# Mutating a minibinder against an Enterococcus VRR-NUC domain-containing protein

The starting design is a 93-residue helical minibinder that rests mainly on its second helix against a VRR-NUC domain-containing protein from Enterococcus.

Target: MNELDLQKQIRNSLKVIGHDCWKVDTGPVKRASHKQMNIEKGFPDLFGFRKDDKRIFFIEIKMPKGKLKQEQKEFLLDKNRKGCLNGVARNLVEAIEIIQGTRTIENELEEEK

Starting design: QKIDFDGIKKLVEDFLKKNYDLSPKEVNSKAYYAAAQIAMAITEVKKNGSSDDVKDKAFEKADKYIAEITGVSDEKAKKAYKKIFDKYLKKAQ

Backbone model:
Amino acid sequence: MNELDLQKQIRNSLKVIGHDCWKVDTGPVKRASHKQMNIEKGFPDLFGFRKDDKRIFFIEIKMPKGKLKQEQKEFLLDKNRKGCLNGVARNLVEAIEIIQGTRTIENELEEEK
Amino acid sequence: QKIDFDGIKKLVEDFLKKNYDLSPKEVNSKAYYAAAQIAMAITEVKKNGSSDDVKDKAFEKADKYIAEITGVSDEKAKKAYKKIFDKYLKKAQ
């Protein structure tokens, strides 16, 4: 399974559960309309709203050995300080933990130690 | 027709709470994951047809994932999940 397959699996699972969940397409495009897009560097692969209370969540998907880029880390740290659900998921269990509020970017940083 | 995830989760919570010495947090997280796998199995049956073979394969896959992640793998749990799966599959038809 590659990272794109993992993203699709997690996105589809969260949607089946009933959450709003979207993939962000950040591929490089050199068009005038794309140059005007206001997508912040480090924006995660998935975002949405938890069905239970509509809290916004941000989930970066990584392969087991995948590392965060600095801008991804800074984005998630900012959203964590603002009280958003956030984190890095390497499987569906971790994505569910993010949705439940028991996993954040802080868990990722502790595991890097 | 939408799958009643909250209904599935409630029944799994009730089963886990009654049958295992788990904290409220553990019941919630394990039931959330188990209900997700059951709901995905129901979705698979709705997509691929409701023959006994398709239903059995979808449920066995869900049961395997639930056991691997939650650590709850005995026959009592499998029977409970199967009853819940069958009930909510029927409701989703």

On binder helix 2, Tyr32 lies against the target's Ile17, Ile96 and Gln100 and hydrogen-bonds to its His19. Along the same helix, Tyr33 meets target Val93 and Ile96, Ala36 meets target Ile17, and Met40 covers target Ser13 and Val16. On binder helix 1, Phe5 touches target Ile17 and Lys51, and Asp6 forms a salt bridge with that lysine, close to the like charge of target Asp52. Binder helix 3 sets Ile69 against target Val93.

All structures and binding effects here are computed, and only experiments could confirm them. Each design mutates the parent sequence, meaning the best binder so far.

## F5W

Problem: Does the F5W variant hold on to the target more tightly?

Solution: Seemingly not; its predicted grip loosens. Phe5 leans on target Ile17 and Lys51, whereas the tryptophan design has no reliable placement. The larger ring may fit poorly.

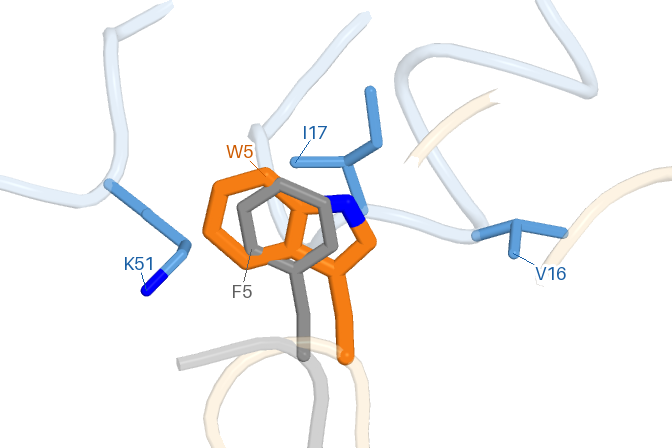
F5W near target Val16, Ile17 and Lys51, with the old side chain gray, the new one orange and target residues blue. These views use one predicted model apiece and draw its polar contacts as dashes; the description keeps to bonds found in a majority of the models.

## A39Q

Problem: Does A39Q leave binding unchanged?

Solution: No, predicted binding goes down. Ala39, on helix 2, only grazes target Val16. With glutamine the binder's position becomes uncertain, so the contacts offer no explanation.

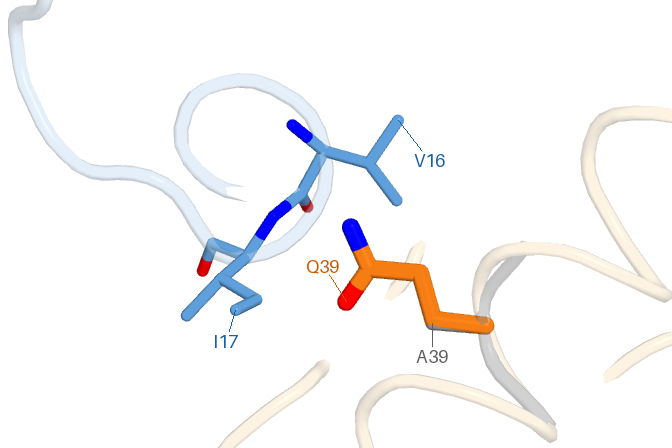
A39Q laid onto the parent's pose, near target Val16 and Ile17.

## M40L

Problem: Say M40L goes into the binder. Gain, loss, or no real change?

Solution: A predicted loss. Met40 covers target Ser13 and Val16, but the leucine design finds no clear docking position. Branched leucine may adapt less easily in this parent sequence.

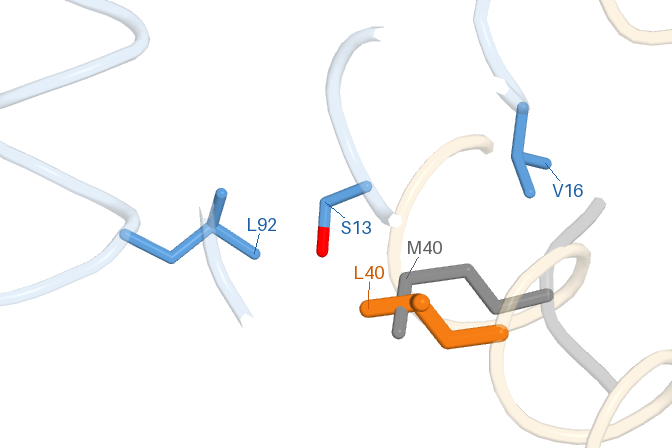
M40L near target Ser13, Val16 and Leu92.

## Q37W

Problem: How does Q37W look for binding?

Solution: Poor; modelled binding deteriorates. Gln37, on helix 2, brushes target Leu92. Tryptophan offers more nonpolar surface but leaves the complex ill-defined, perhaps for lack of room.

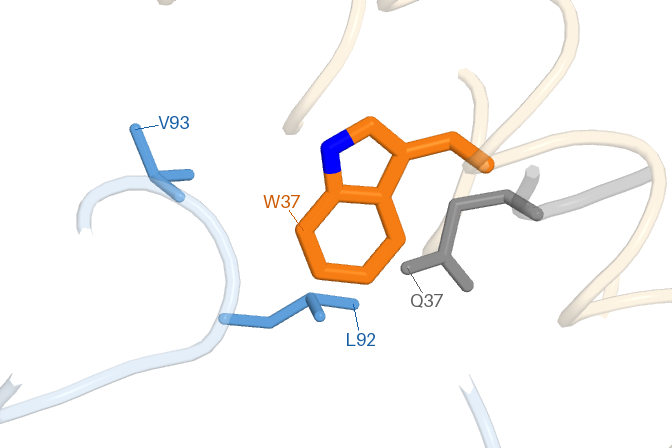
Q37W beside target Leu92 and Val93.

## A39W

Problem: Is A39W neutral as far as binding goes?

Solution: No, it is predicted to be detrimental. Ala39's faint contact with target Val16 gives way to an unsettled complex, as with glutamine. This position may prefer a small residue.

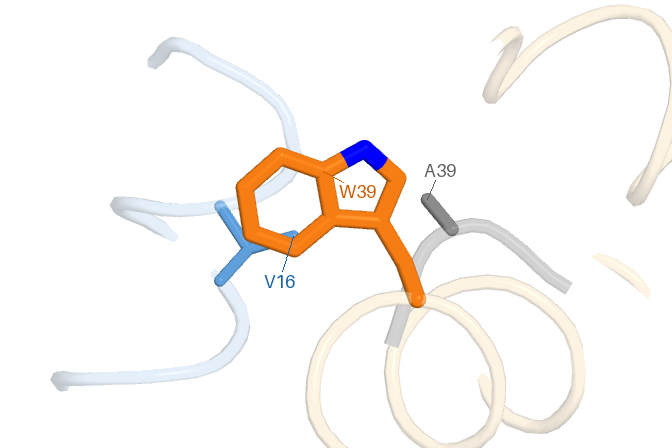
A39W beside target Val16.

## T43Q

Problem: Does the T43Q variant hold the target more tightly?

Solution: Seemingly yes, by a large predicted margin. Thr43, on helix 2, hardly reaches target Val16, while glutamine rests against it. The longer side chain probably closes a gap. T43Q joins the parent sequence.

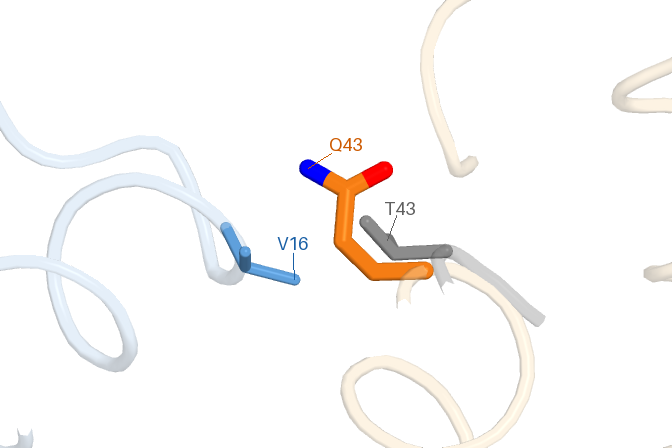
T43Q beside target Val16.

## I69N

Problem: Does I69N leave binding unchanged?

Solution: No, computed binding goes up, and I69N is kept. Both side chains touch target Val93, so the contacts do not explain the gain. A compact polar residue may suit this spot better.

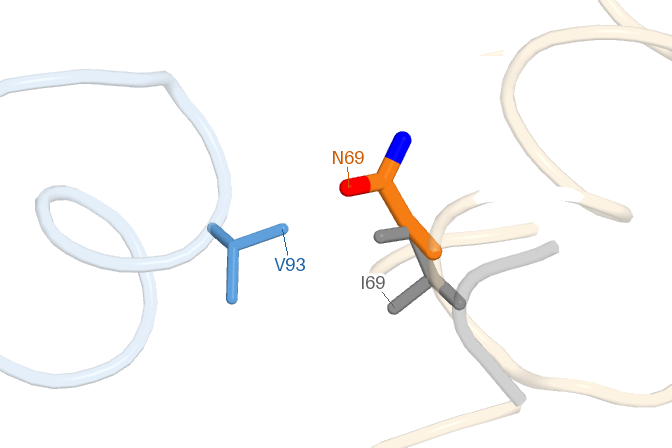
I69N next to target Val93.

## F5I

Problem: Say the binder carries F5I. Gain, loss, or no real change?

Solution: A large predicted loss. Phe5 sits against target Ile17, and with isoleucine the binder cannot be placed with confidence. Since tryptophan also loses, phenylalanine's size and flat shape seem to matter.

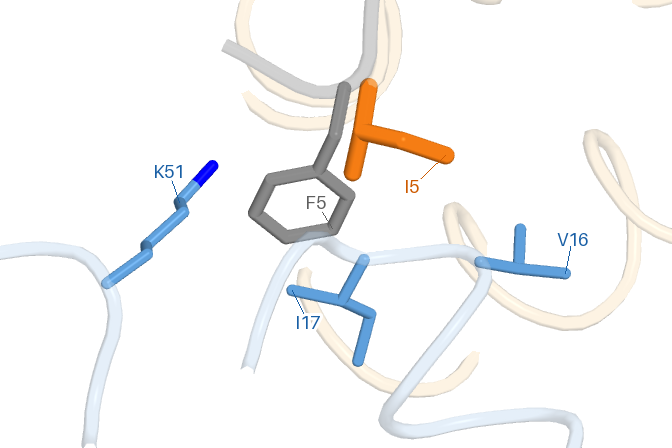
F5I near target Val16, Ile17 and Lys51.

## N28E and A39L

Problem: How do N28E and A39L look for binding?

Solution: Very poor; predicted binding deteriorates sharply. Position 28, on helix 2, skims target Gln100 before and after. Leu39 gains contact with target Val16 while binder Met40 loses it. Leucine may displace its neighbour, though neither mutation is isolated.

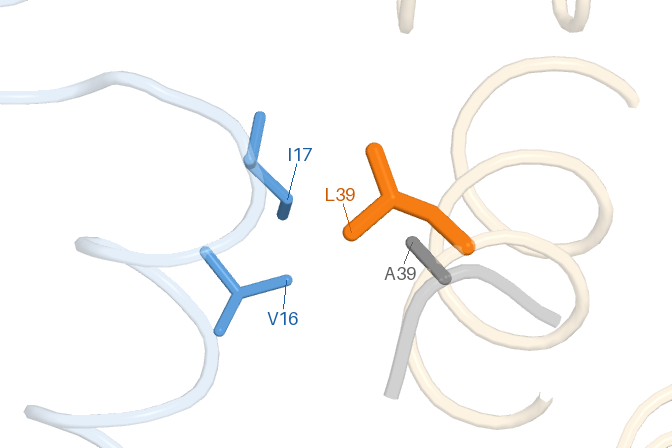
A39L beside target Val16 and Ile17.

## N28H and M40S

Problem: Is N28H with M40S a neutral change?

Solution: No, it is highly detrimental in the model. His28 stays marginal to target Gln100. Ser40 hydrogen-bonds to target Ser13 but gives up methionine's contact with target Val16. Lost nonpolar cover is a plausible cause, although His28 may contribute.

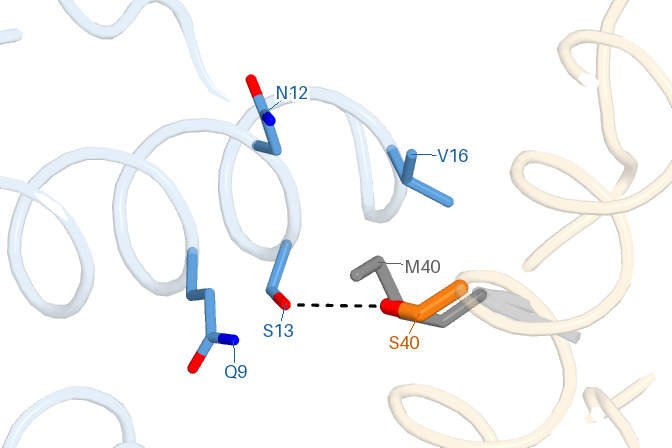
M40S near target Gln9, Asn12, Ser13 and Val16.

## M40L and Y65Q

Problem: Does the variant with M40L and Y65Q hold on more tightly?

Solution: Seemingly yes; its predicted grip tightens, and both mutations enter the parent sequence. Leu40 covers target Ser13 and Val16 as methionine does. Position 65, on helix 3, has no consistent target contact with either residue. M40L alone loses in the starting design, so the gain may reflect Y65Q, the intervening mutations, or a combination.

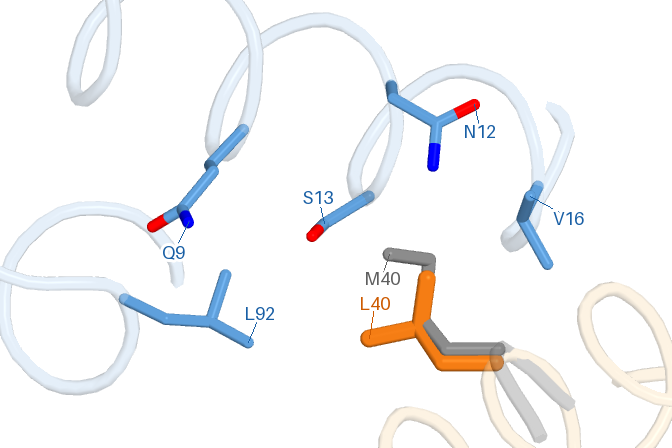
M40L near target Gln9, Asn12, Ser13, Val16 and Leu92.

## A36W and L40T

Problem: Do A36W and L40T leave binding unchanged?

Solution: No, expected binding drops steeply, and no dependable arrangement emerges. Ala36 fits against target Ile17, probably leaving little room for tryptophan. Threonine may also be too short to replace Leu40 over target Ser13 and Val16.

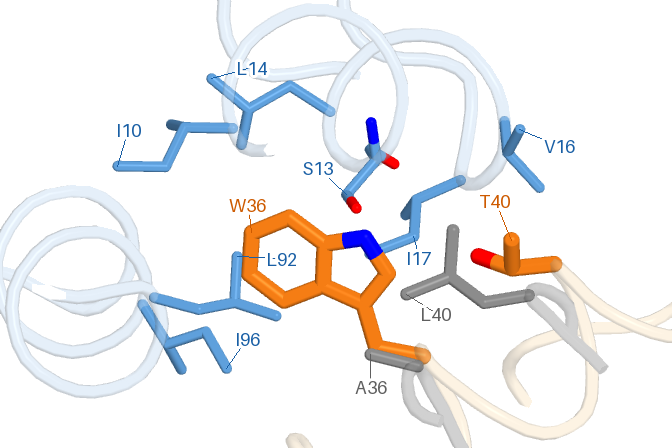
A36W and L40T among target Ile10, Ser13, Leu14, Val16, Ile17, Leu92 and Ile96.

## A39K and Q43E

Problem: Say A39K and Q43E go in together. Gain, loss, or no real change?

Solution: A large computed loss, with the docking left in doubt. In the parent sequence, Gln43 now hydrogen-bonds to target Asn12 as well as touching target Val16, which Ala39 grazes. Glutamate lacks the amide's hydrogen-bond donor, and both mutations would bring charge near that nonpolar valine. Either could be costly.

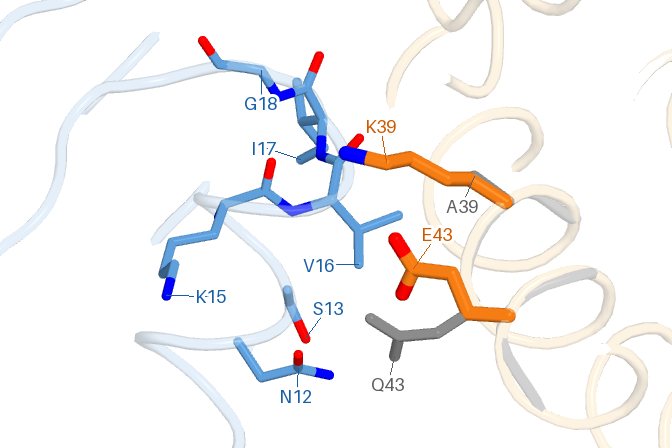
Q43E and A39K laid onto the parent's pose, near target Asn12, Ser13, Lys15, Val16, Ile17 and Gly18.

## S29E and Y32Q

Problem: How do S29E and Y32Q look for binding?

Solution: Very poor; modelled binding falls far, and the binder has no clear seat. Ser29, on helix 2, merely brushes target Gln100, whereas Tyr32 engages target Ile17, His19, Ile96 and Gln100. Losing the ring is the likelier cause, though it is not tested alone.

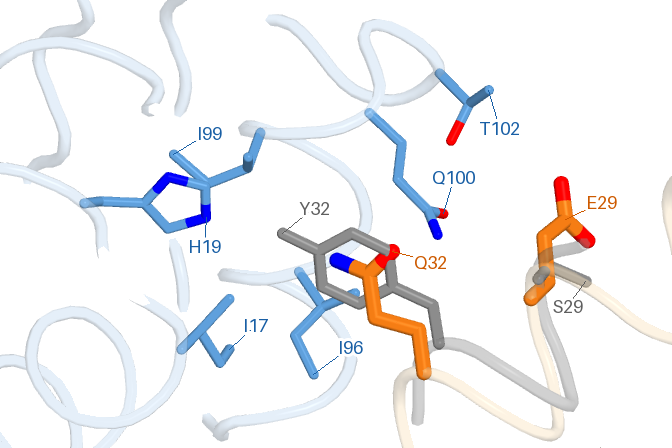
Y32Q and S29E near target Ile17, His19, Ile96, Ile99, Gln100 and Thr102.

## N28L

Problem: Is N28L neutral for binding?

Solution: No, it is predicted to be harmful. Leucine, like asparagine, scarcely reaches target Gln100, so the contacts leave this loss unexplained.

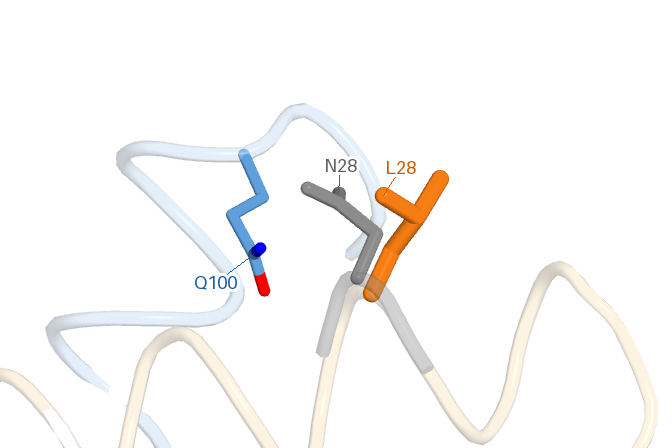
N28L beside target Gln100.

## Y32I and Q43D

Problem: Does the variant with Y32I and Q43D hold on more tightly?

Solution: Seemingly not; its computed grip loosens greatly. Ile32 meets target Val93 and Ile96, giving up tyrosine's contacts with target Ile17, His19 and Gln100. Asp43 keeps target Val16 but loses the hydrogen bond to target Asn12. The binder shifts: its Phe5 reaches target Ile96, while its Tyr33, Ala36 and Asn69 leave target Leu92, Ile17 and Val93, respectively. The lost hydrogen bonds may help align the parent.

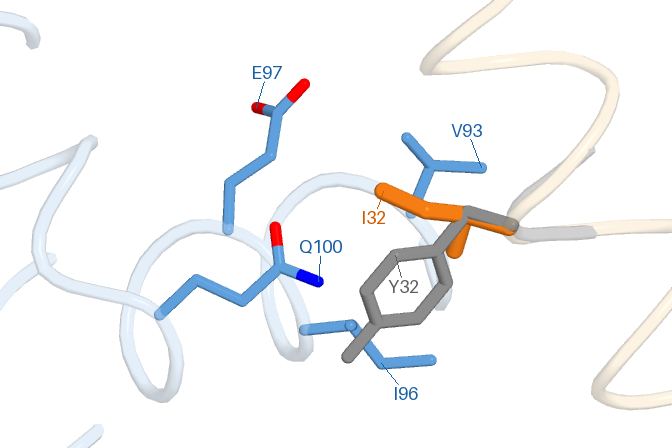
Y32I with the old binder laid onto the new pose, near target Val93, Ile96, Glu97 and Gln100.

## N69M

Problem: Does N69M leave binding unchanged?

Solution: No, predicted binding goes down. Methionine keeps asparagine's contact with target Val93 and adds target Leu92, but binder Tyr33 loses its hold on that leucine. The two side chains may compete for one surface.

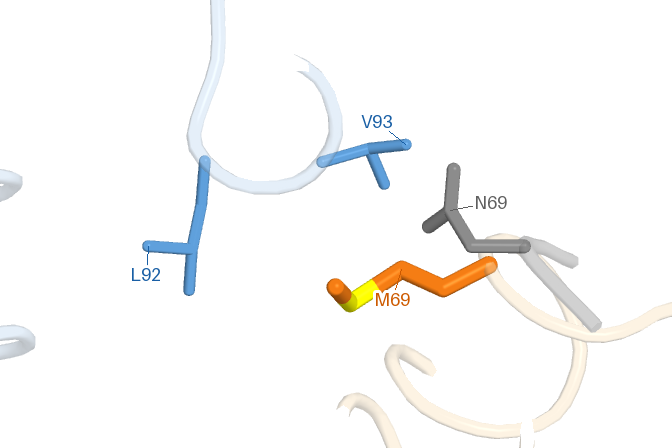
N69M beside target Leu92 and Val93.

## D6Y and Y33I

Problem: Say the binder takes D6Y and Y33I. Gain, loss, or no real change?

Solution: A large predicted loss. Tyr6 trades the salt bridge with target Lys51 for a hydrogen bond to target Asp52. Ile33 keeps target Val93 but loses target Leu92. Elsewhere, binder Gln37 gains a hydrogen bond to target Ser13, and binder Ala39 and Leu40 settle against target Val16 and Asn12, respectively. However, binder Gln43 loses its bond to target Asn12, and binder Asn69 leaves target Val93. The new contacts apparently fail to compensate, and neither mutation can be singled out.

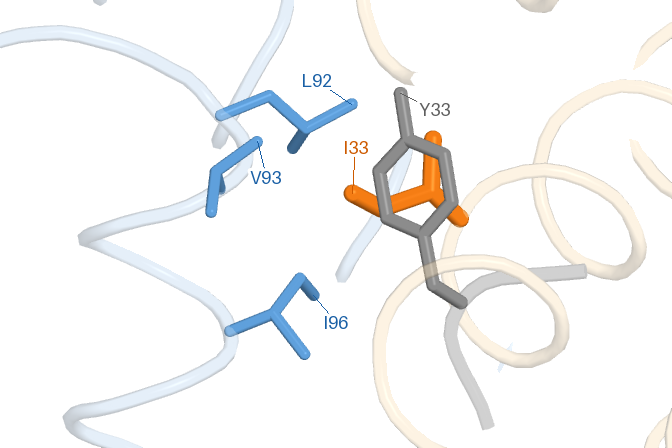
Y33I near target Leu92, Val93 and Ile96.

## What this target wants from a binder

The best design carries M40L, T43Q, Y65Q and I69N. It is predicted to bind far better than the start, with a confidently modelled interface.

Final design: QKIDFDGIKKLVEDFLKKNYDLSPKEVNSKAYYAAAQIALAIQEVKKNGSSDDVKDKAFEKADKQIAENTGVSDEKAKKAYKKIFDKYLKKAQ

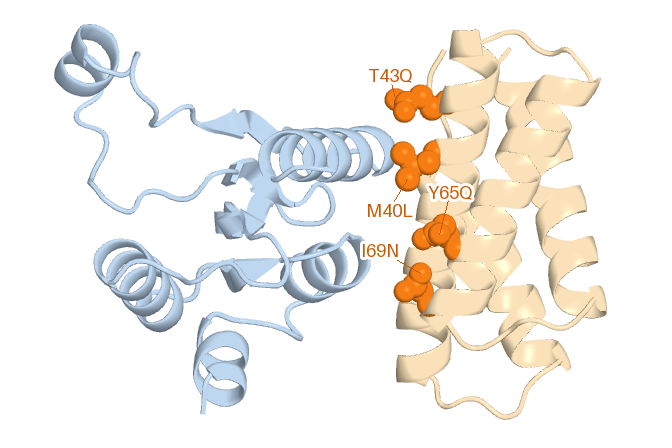
The final complex, with the target pale blue, the binder pale orange and side chains that differ from the start as orange spheres.

The predictions favor a binder that covers the target's nonpolar patch with closely fitting side chains. Binder Phe5, Tyr32 and small Ala36 gather around target Ile17, while binder Tyr33 spans target Leu92 and Val93. Target Val16 is best served by binder Gln43, the largest isolated gain, and a medium-sized nonpolar residue at position 40, where leucine comes out ahead alongside Gln65.

Polar contacts complete the favored interface: binder Tyr32 with target His19, binder Gln43 with target Asn12, and binder Asp6 with target Lys51. At binder position 69, asparagine outranks both isoleucine and methionine.

The predictions disfavor enlarging binder Ala39, replacing Phe5, or placing tryptophan at 37 or leucine at 28. Paired mutations also argue, less directly, against removing the tyrosine at 32 or 33, adding bulk at 36, shortening 40 or making 43 acidic. They give little reason to add a contact that costs a neighbouring side chain its own.